Side chain substitutions in a minibinder against an SCP-2 family protein

The target was an SCP-2 sterol transfer family protein from Actinomycetota, or possibly one domain of it: MSKYPFLSDEWFAAVEVLIQDHGDEAPAHANMVMNLTVTDTPFGAERQLHMGASDGKGRVGVGHDDAGEITITTDYDTAKQIFISGDPQAGMQAMMSGKLKIQGDMSKLMSMAQQGGAPAGGPALAEAIQGITE

The starting design was a minibinder of 92 residues: MSVKEEIEKVLKEIKKYSEYPKVGEDADLFYIKSPEKEYYVLVTEDKKGNGVLIAMENGKILYFAKTDEEVLKILLKLAKIFKKEYLKLLNQ

Structure prediction before any mutation:
């Protein structure tokens, strides 16, 4: 299985393919898109993306989405730990250490975390994304 | 005393036994770790003003609440838990 650096152009292209294969398996109640601004990337610039689900479909892609109800700003390693490693406490630990800037509706982020912590549109898509990420 | 005022009173009690950085807009995070137990509690309000709470114990969700009445009920339990764990740290 090929792996790509988190947030690389190749990573985004691979994610788009995974959405075609797994993107329709989001839980019906998963209707949240979050925006991320990721600093200190290995690419010489910050990267912006969105991730989540809408209408039973996963939504992961380049740039901020106008539908995004929360924006998280954090560094590259922290973002990878929270969204890729699958550590269920990583988000709480990052909050405690002051590594997250969170703007927007925290209650929706908490509801999504309660549903299993699958920010990328359901467990099948999230697992597939983890499998292609380094 | 209203439910909201009771919530604030219990939050002040939990603060005595915890670390509590501010996170996001109008959210409170409370933390305690003892030798066998680690707790995170995140409390906020939704856009309609209803309390929302998530609590984790040892990496797993222990409680989730989406109404003020449920938040208060769970906070009363959490206050006892945090005090108990805090006393264990004093007696180590």
């Amino acid at each position: 299985m090929s792996k790509y650096p988190f947030l690389s152009d190749e990573w985004f292209a691979a994610v788009e393919v995974l959405i075609q294969d797994h993107g329709d398996e989001a839980p019906a109640h998963a209707n949240m898109v979050m925006n991320l601004t990721v600093t200190d990337t290995p690419f010489g610039a910050e990267r912006q993306l969105h991730m989540g689900a809408s209408d039973g479909k996963g939504r992961v892609g380049v740039g901020h989405d106008d539908a995004g109800e929360i924006t998280i700003t954090t560094d590259y390693d922290t973002a990878k730990q929270i969204f890729i490693s699958g550590d269920p406490q990583a988000g709480m630990q990052a909050m405690m250490s002051g590594k997250l800037k969170i703007q927007g509706d925290m209650s929706k982020l908490m509801s999504m975390a309660q549903q299993g912590g699958a920010p990328a549109g359901g467990p099948a898509l999230a697992e597939a994304i983890q499998g292609i990420t380094e | 005393m209203s439910v909201k005022e009771e919530i604030e009173k219990v939050l002040k009690e939990i603060k005595k036994y915890s670390e509590y950085p501010k996170v996001g807009e109008d959210a409170d995070l409370f933390y305690i770790k003892s030798p066998e137990k680690e707790y995170y509690v995140l409390v906020t309000e939704d856009k309609k003003g209803n309390g929302v709470l998530i609590a984790m114990e040892n990496g797993k969700i222990l409680y989730f609440a989406k109404t003020d009445e449920e938040v208060l009920k769970i906070l009363l339990k959490l206050a006892k838990i945090f005090k108990k764990e805090y006393l264990k740290l004093l007696n180590q």

The site was a mostly helical patch rich in methionine. Target residues M92, M95, M96, M106 and M110 offered flexible, oily side chains, with polar Q89, Q93, D105, S107, S111 and Q114 alongside. The binder faced them with five beta strands. All structures and binding effects here are computed estimates that experiments would have to confirm. Each mutant was made from, and compared with, the best sequence so far, called the working design.

T44K, in the binder's third strand, was predicted to be very harmful. The threonine had rested against target M106, S107 and M110, and with lysine there the binder could not be placed reliably on the target. A long, charged side chain probably fitted poorly beside those methionines.

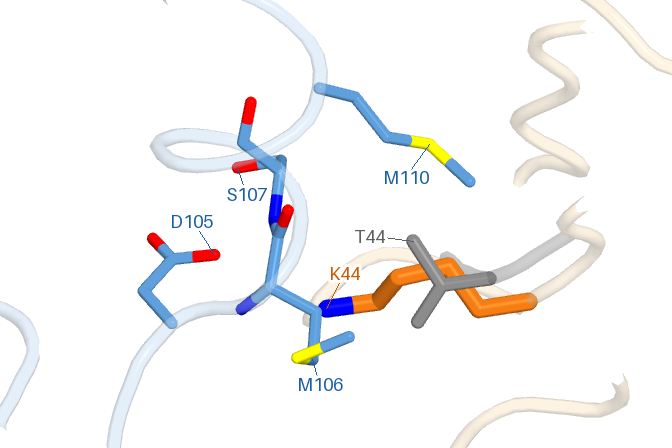
T44K near target D105, M106, S107 and M110, with the old side chain in gray, the new one in orange and target residues in blue. In every panel, a dashed line is a polar contact in that particular model; a bond that most other predictions lack is treated as absent in the text.

With E38M, on the same strand, predicted affinity decreased. The glutamate had formed a hydrogen bond to target Q89, whereas methionine lay against target M96. Elsewhere, binder E19, Y40 and L42 lost contact with target M96, Q89 and M92, respectively. Extra hydrophobic surface apparently could not replace a polar link that may have helped position the binder, and E38 stayed.

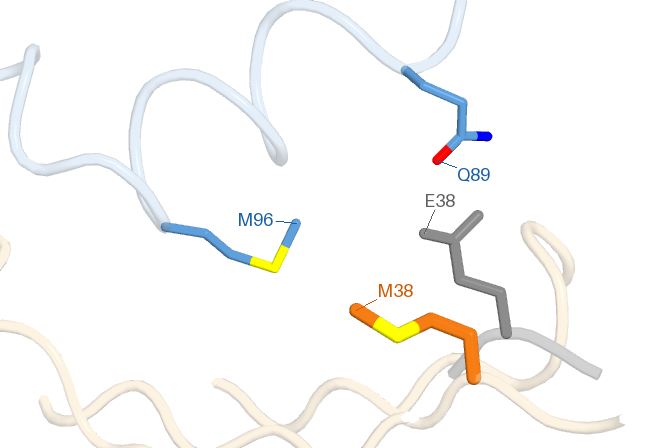
Binder substitution E38M with target Q89 and M96.

The double mutant L42D/I61N underperformed badly in silico. Binder L42, in the third strand, had nestled among target M92, M95, M106 and M110, while I61, in the fifth, had touched target Q114. The mutant gave no dependable model of the complex. Burying aspartate's charge among methionines seemed the likelier problem, although the effects of the two substitutions could not be separated.

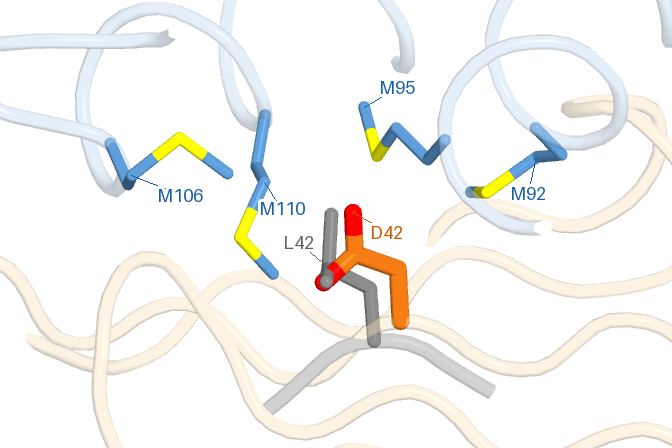
L42D, overlaid on the working design's pose, with target M92, M95, M106 and M110.

L29V, in the second strand, was predicted to be harmful. Leucine had reached target M95 and M96, but the valine mutant's position on the target was uncertain. Valine is shorter and branches closer to the backbone, so it may have fallen short of these methionines.

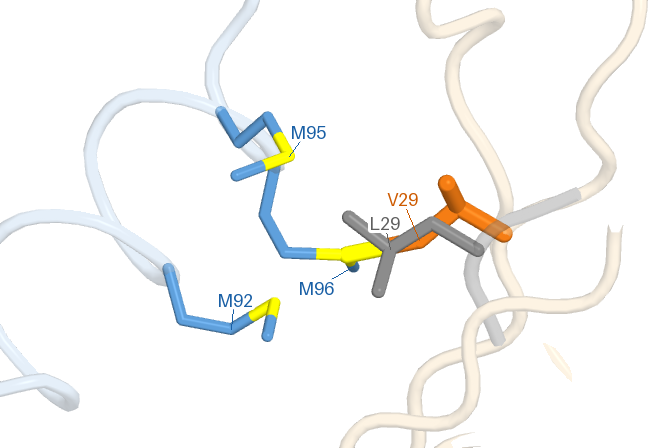
Binder substitution L29V beside target M92, M95 and M96.

E19D, in the first strand, left predicted affinity about the same. Glutamate had leaned on target M96, and aspartate, with the same charge and one less carbon, only grazed it. That contact therefore seemed to contribute little. The starting sequence remained the working design.

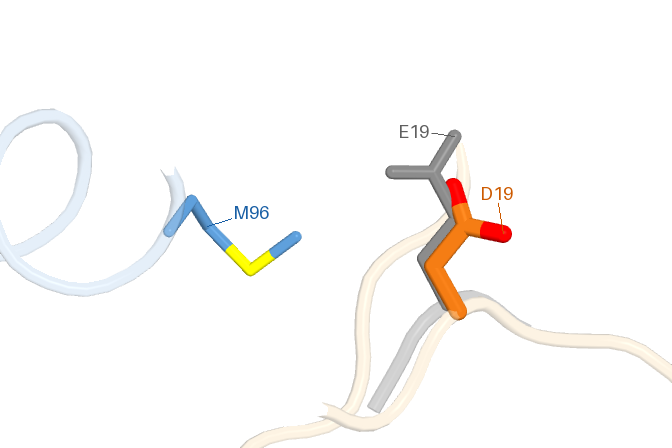
Binder substitution E19D and target M96.

L53I/I54L swapped two neighbors in the fourth strand, and predicted affinity increased. Position 53 hardly met target M110 with either side chain. At position 54, isoleucine had contacted target M110 and Q114, whereas leucine contacted M92 and Q114, and binder F64 picked up M110. Leucine and isoleucine differ in branching rather than size, so a better shape at position 54 was a plausible explanation, though neither substitution was tested alone. Both entered the working design.

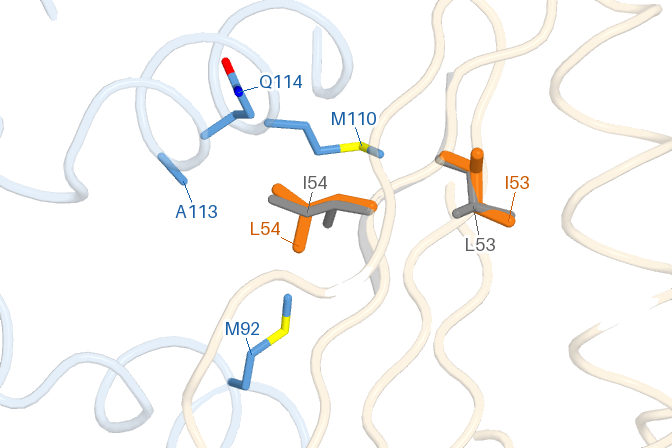
L53I/I54L with target M92, M110, A113 and Q114.

V43M/L54W underperformed this new working design in silico. Binder V43, in the third strand, had only brushed target M110, and methionine there found no lasting contact. Tryptophan at position 54 kept target M92 but gave up Q114, while binder M56 lost its contact with M92. The bulky ring may have disturbed the local packing, although V43M could also have contributed. Neither was kept.

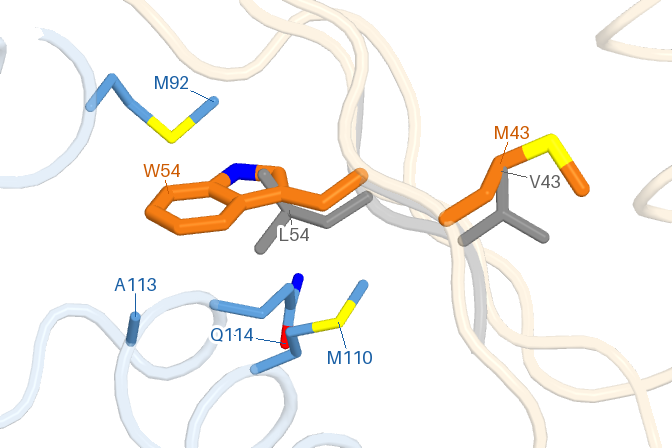
V43M/L54W with target M92, M110, A113 and Q114.

L29M was predicted to be helpful. Methionine preserved the leucine's contacts with target M95 and M96 and also reached M92. Elsewhere, binder Y40 regained a contact with target Q93, and binder L42 lost one with target M106. A longer, unbranched side chain could plausibly bend to fit among the target's methionines, and a need for reach would also account for the earlier result with valine. M29 was carried forward.

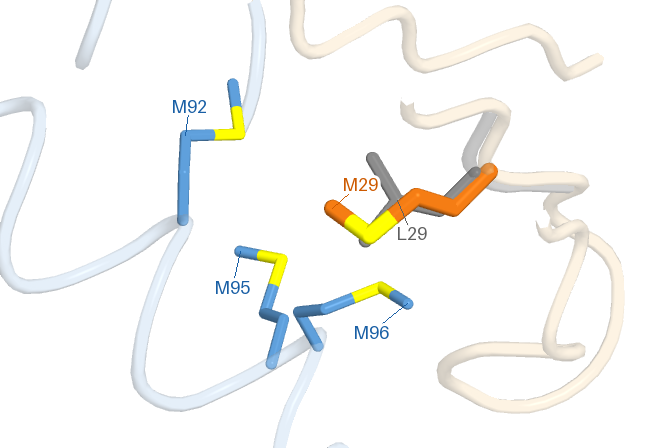
Binder substitution L29M beside target M92, M95 and M96.

Predicted affinity decreased with V23L, in the first strand. Valine had sat against target M95, yet the larger leucine made no consistent contact with the target. Added length helps only if it points toward the partner, and compact valine, which also favors strands, probably suited this spot better. The working design kept V23.

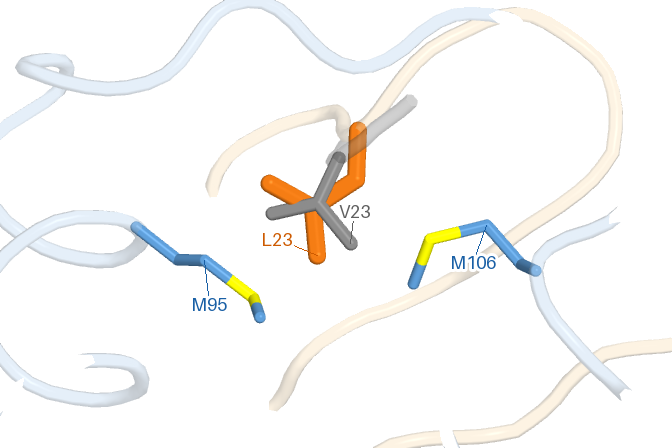
Binder substitution V23L near target M95 and M106.

L42V caused a large decrease in predicted affinity. Leucine had been touching target M92, M95 and M110, and valine held on to M92 and M110 but missed M95. Since both side chains are hydrophobic, the result suggested that this central position also needed enough length to fill the space between the methionines. L42 stayed.

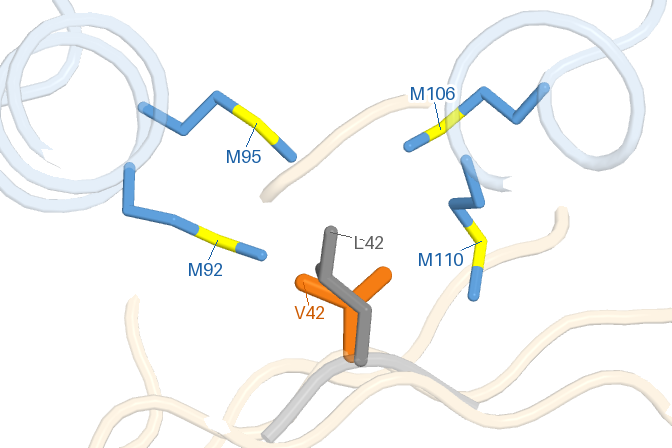
L42V among target M92, M95, M106 and M110.

V23L/L42Q was predicted to be very harmful. Binder V23 and L42 had both contacted target M95, with L42 also meeting M92 and M110, and no trustworthy bound arrangement emerged for the mutant. V23L alone had cost less, which implicated glutamine in the further decline. Its polar amide was probably a poor match for these oily surroundings, as aspartate's charge may have been earlier.

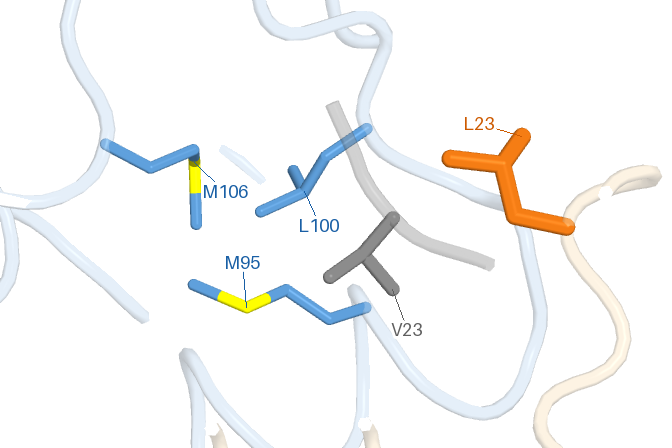
V23L, overlaid on the working design's pose, with target M95, L100 and M106.

P21R, in the first strand, outperformed the working design in silico. Proline had simply rested on target M96. Arginine kept that contact, extended to target G98 and formed a hydrogen bond to the backbone of M96. Binder V23 and L42 both gained contact with target M106, while binder E19 lost target M96 and a hydrogen bond from the backbone of binder G59 to target Q89 disappeared.

Arginine can lay its carbon chain along a methionine while its tip donates a hydrogen bond, and backbone carbonyls near the end of a helix are often free to accept one. That may explain the gain, though removing a proline could also have eased the strand's geometry. R21 joined the working design.

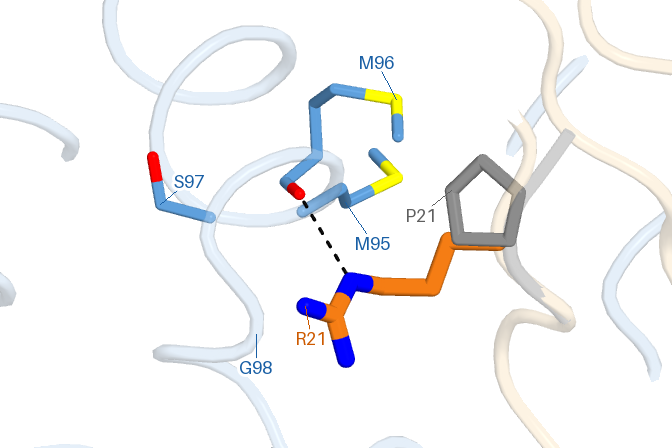
P21R alongside target M95, M96, S97 and G98.

K47R, in a binder loop, was predicted to be harmless but offered no clear gain. Lysine had already contacted target D105, and arginine added a salt bridge to it. Charge pairs exposed to water often yield little net energy, which may have been the case here. K47 was retained.

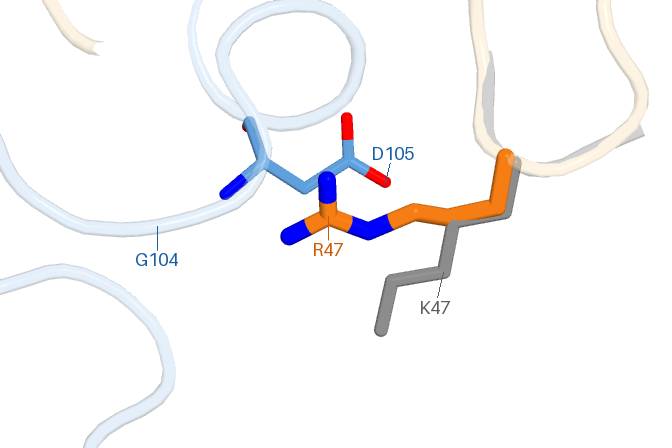
Binder substitution K47R near target G104 and D105.

F64Y, in the fifth strand, performed on a par with the working design in silico. Either ring lay against target S111 and Q114. The added hydroxyl appeared to be tolerated without finding a useful partner, and the substitution was not adopted.

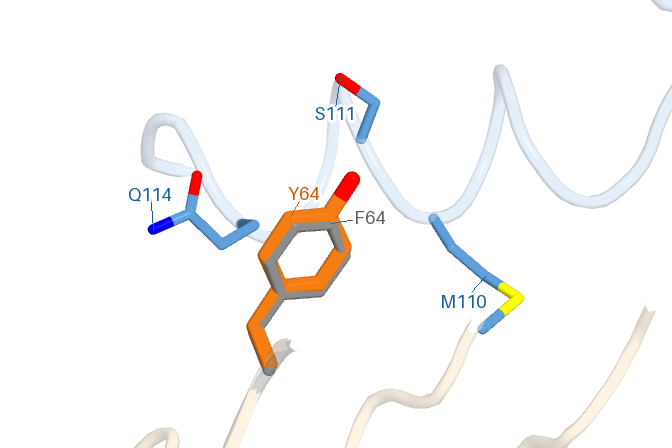
F64Y with target M110, S111 and Q114.

The loop substitution D26P decreased predicted affinity. Aspartate had only skimmed target M106, and proline had no persistent target contact. The larger changes lay elsewhere: binder V23 and T44 both lost target M106, binder L54 shifted from target M92 to M110, and binder E19 regained target M96. Proline restricts the backbone, so it may have reshaped the loop and shifted the adjoining strands. D26 stayed.

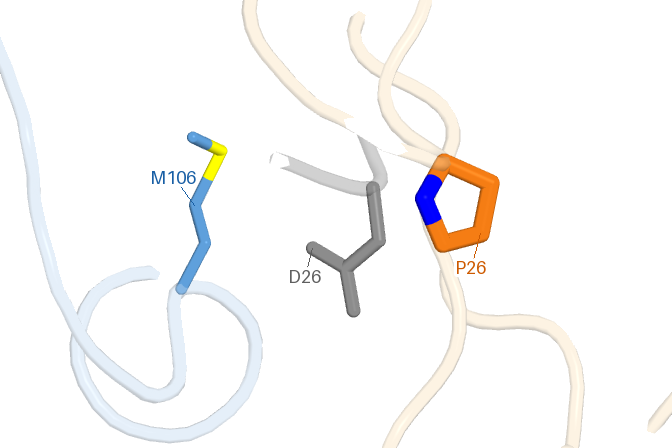
Binder substitution D26P and target M106.

Y20W, in the first strand, made essentially no difference to predicted affinity. Both aromatic side chains had only marginal contact with target M96. Neighboring residues in a strand point in opposite directions, so with binder R21 facing the target, position 20 probably faced mostly away. The tyrosine was kept.

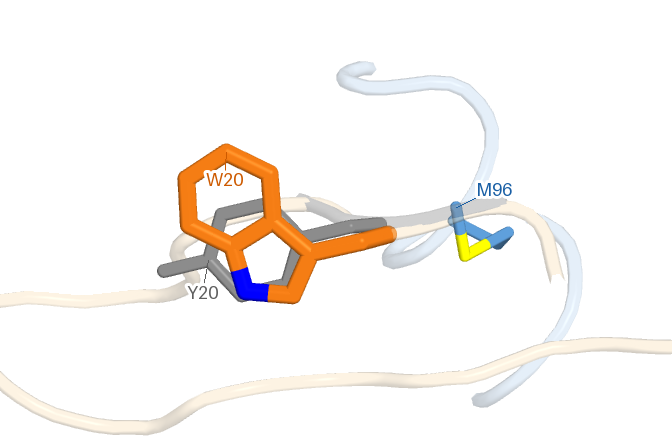
Binder substitution Y20W and target M96.

The best design of the series carried P21R/L29M/L53I/I54L. It far outperformed the starting design in silico, and its interface was modelled with confidence.

Its sequence was: MSVKEEIEKVLKEIKKYSEYRKVGEDADMFYIKSPEKEYYVLVTEDKKGNGVILAMENGKILYFAKTDEEVLKILLKLAKIFKKEYLKLLNQ

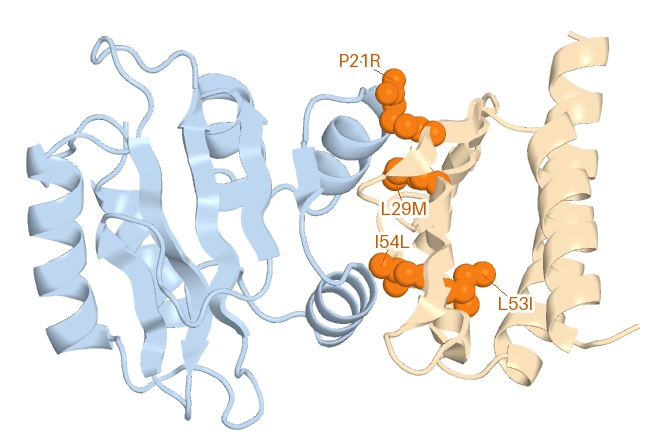
The whole final complex, with the target in pale blue, the binder in pale orange and the side chains that differ from the start as orange spheres.

Against this target, the predictions favored a hydrophobic binder face shaped closely to the methionine patch. At its center they preferred leucine at binder position 42, touching target M92, M95, M106 and M110, and flexible methionine at 29, spanning target M92, M95 and M96. Compact side chains suited positions 23 and 44, and leucine at 54 was favored when paired with isoleucine at 53. Binder A27, Y31, Y40, V52, M56 and I61 filled out the interface, though none was varied alone. Around the patch, the predictions favored hydrogen bonds from binder R21 to the backbone of target M96 and from binder E38 to target Q89, while conservative substitutions at 19, 20, 47 and 64 mattered little.

The same predictions argued against charged or polar residues at binder position 42, lysine at 44, shortening 29 or 42 to valine, enlarging 23 to leucine, methionine at 38 and proline at 26. Tryptophan at 54 was also suspect, although it appeared only alongside V43M. Even among hydrophobic side chains, length and branching made a clear difference to predicted affinity.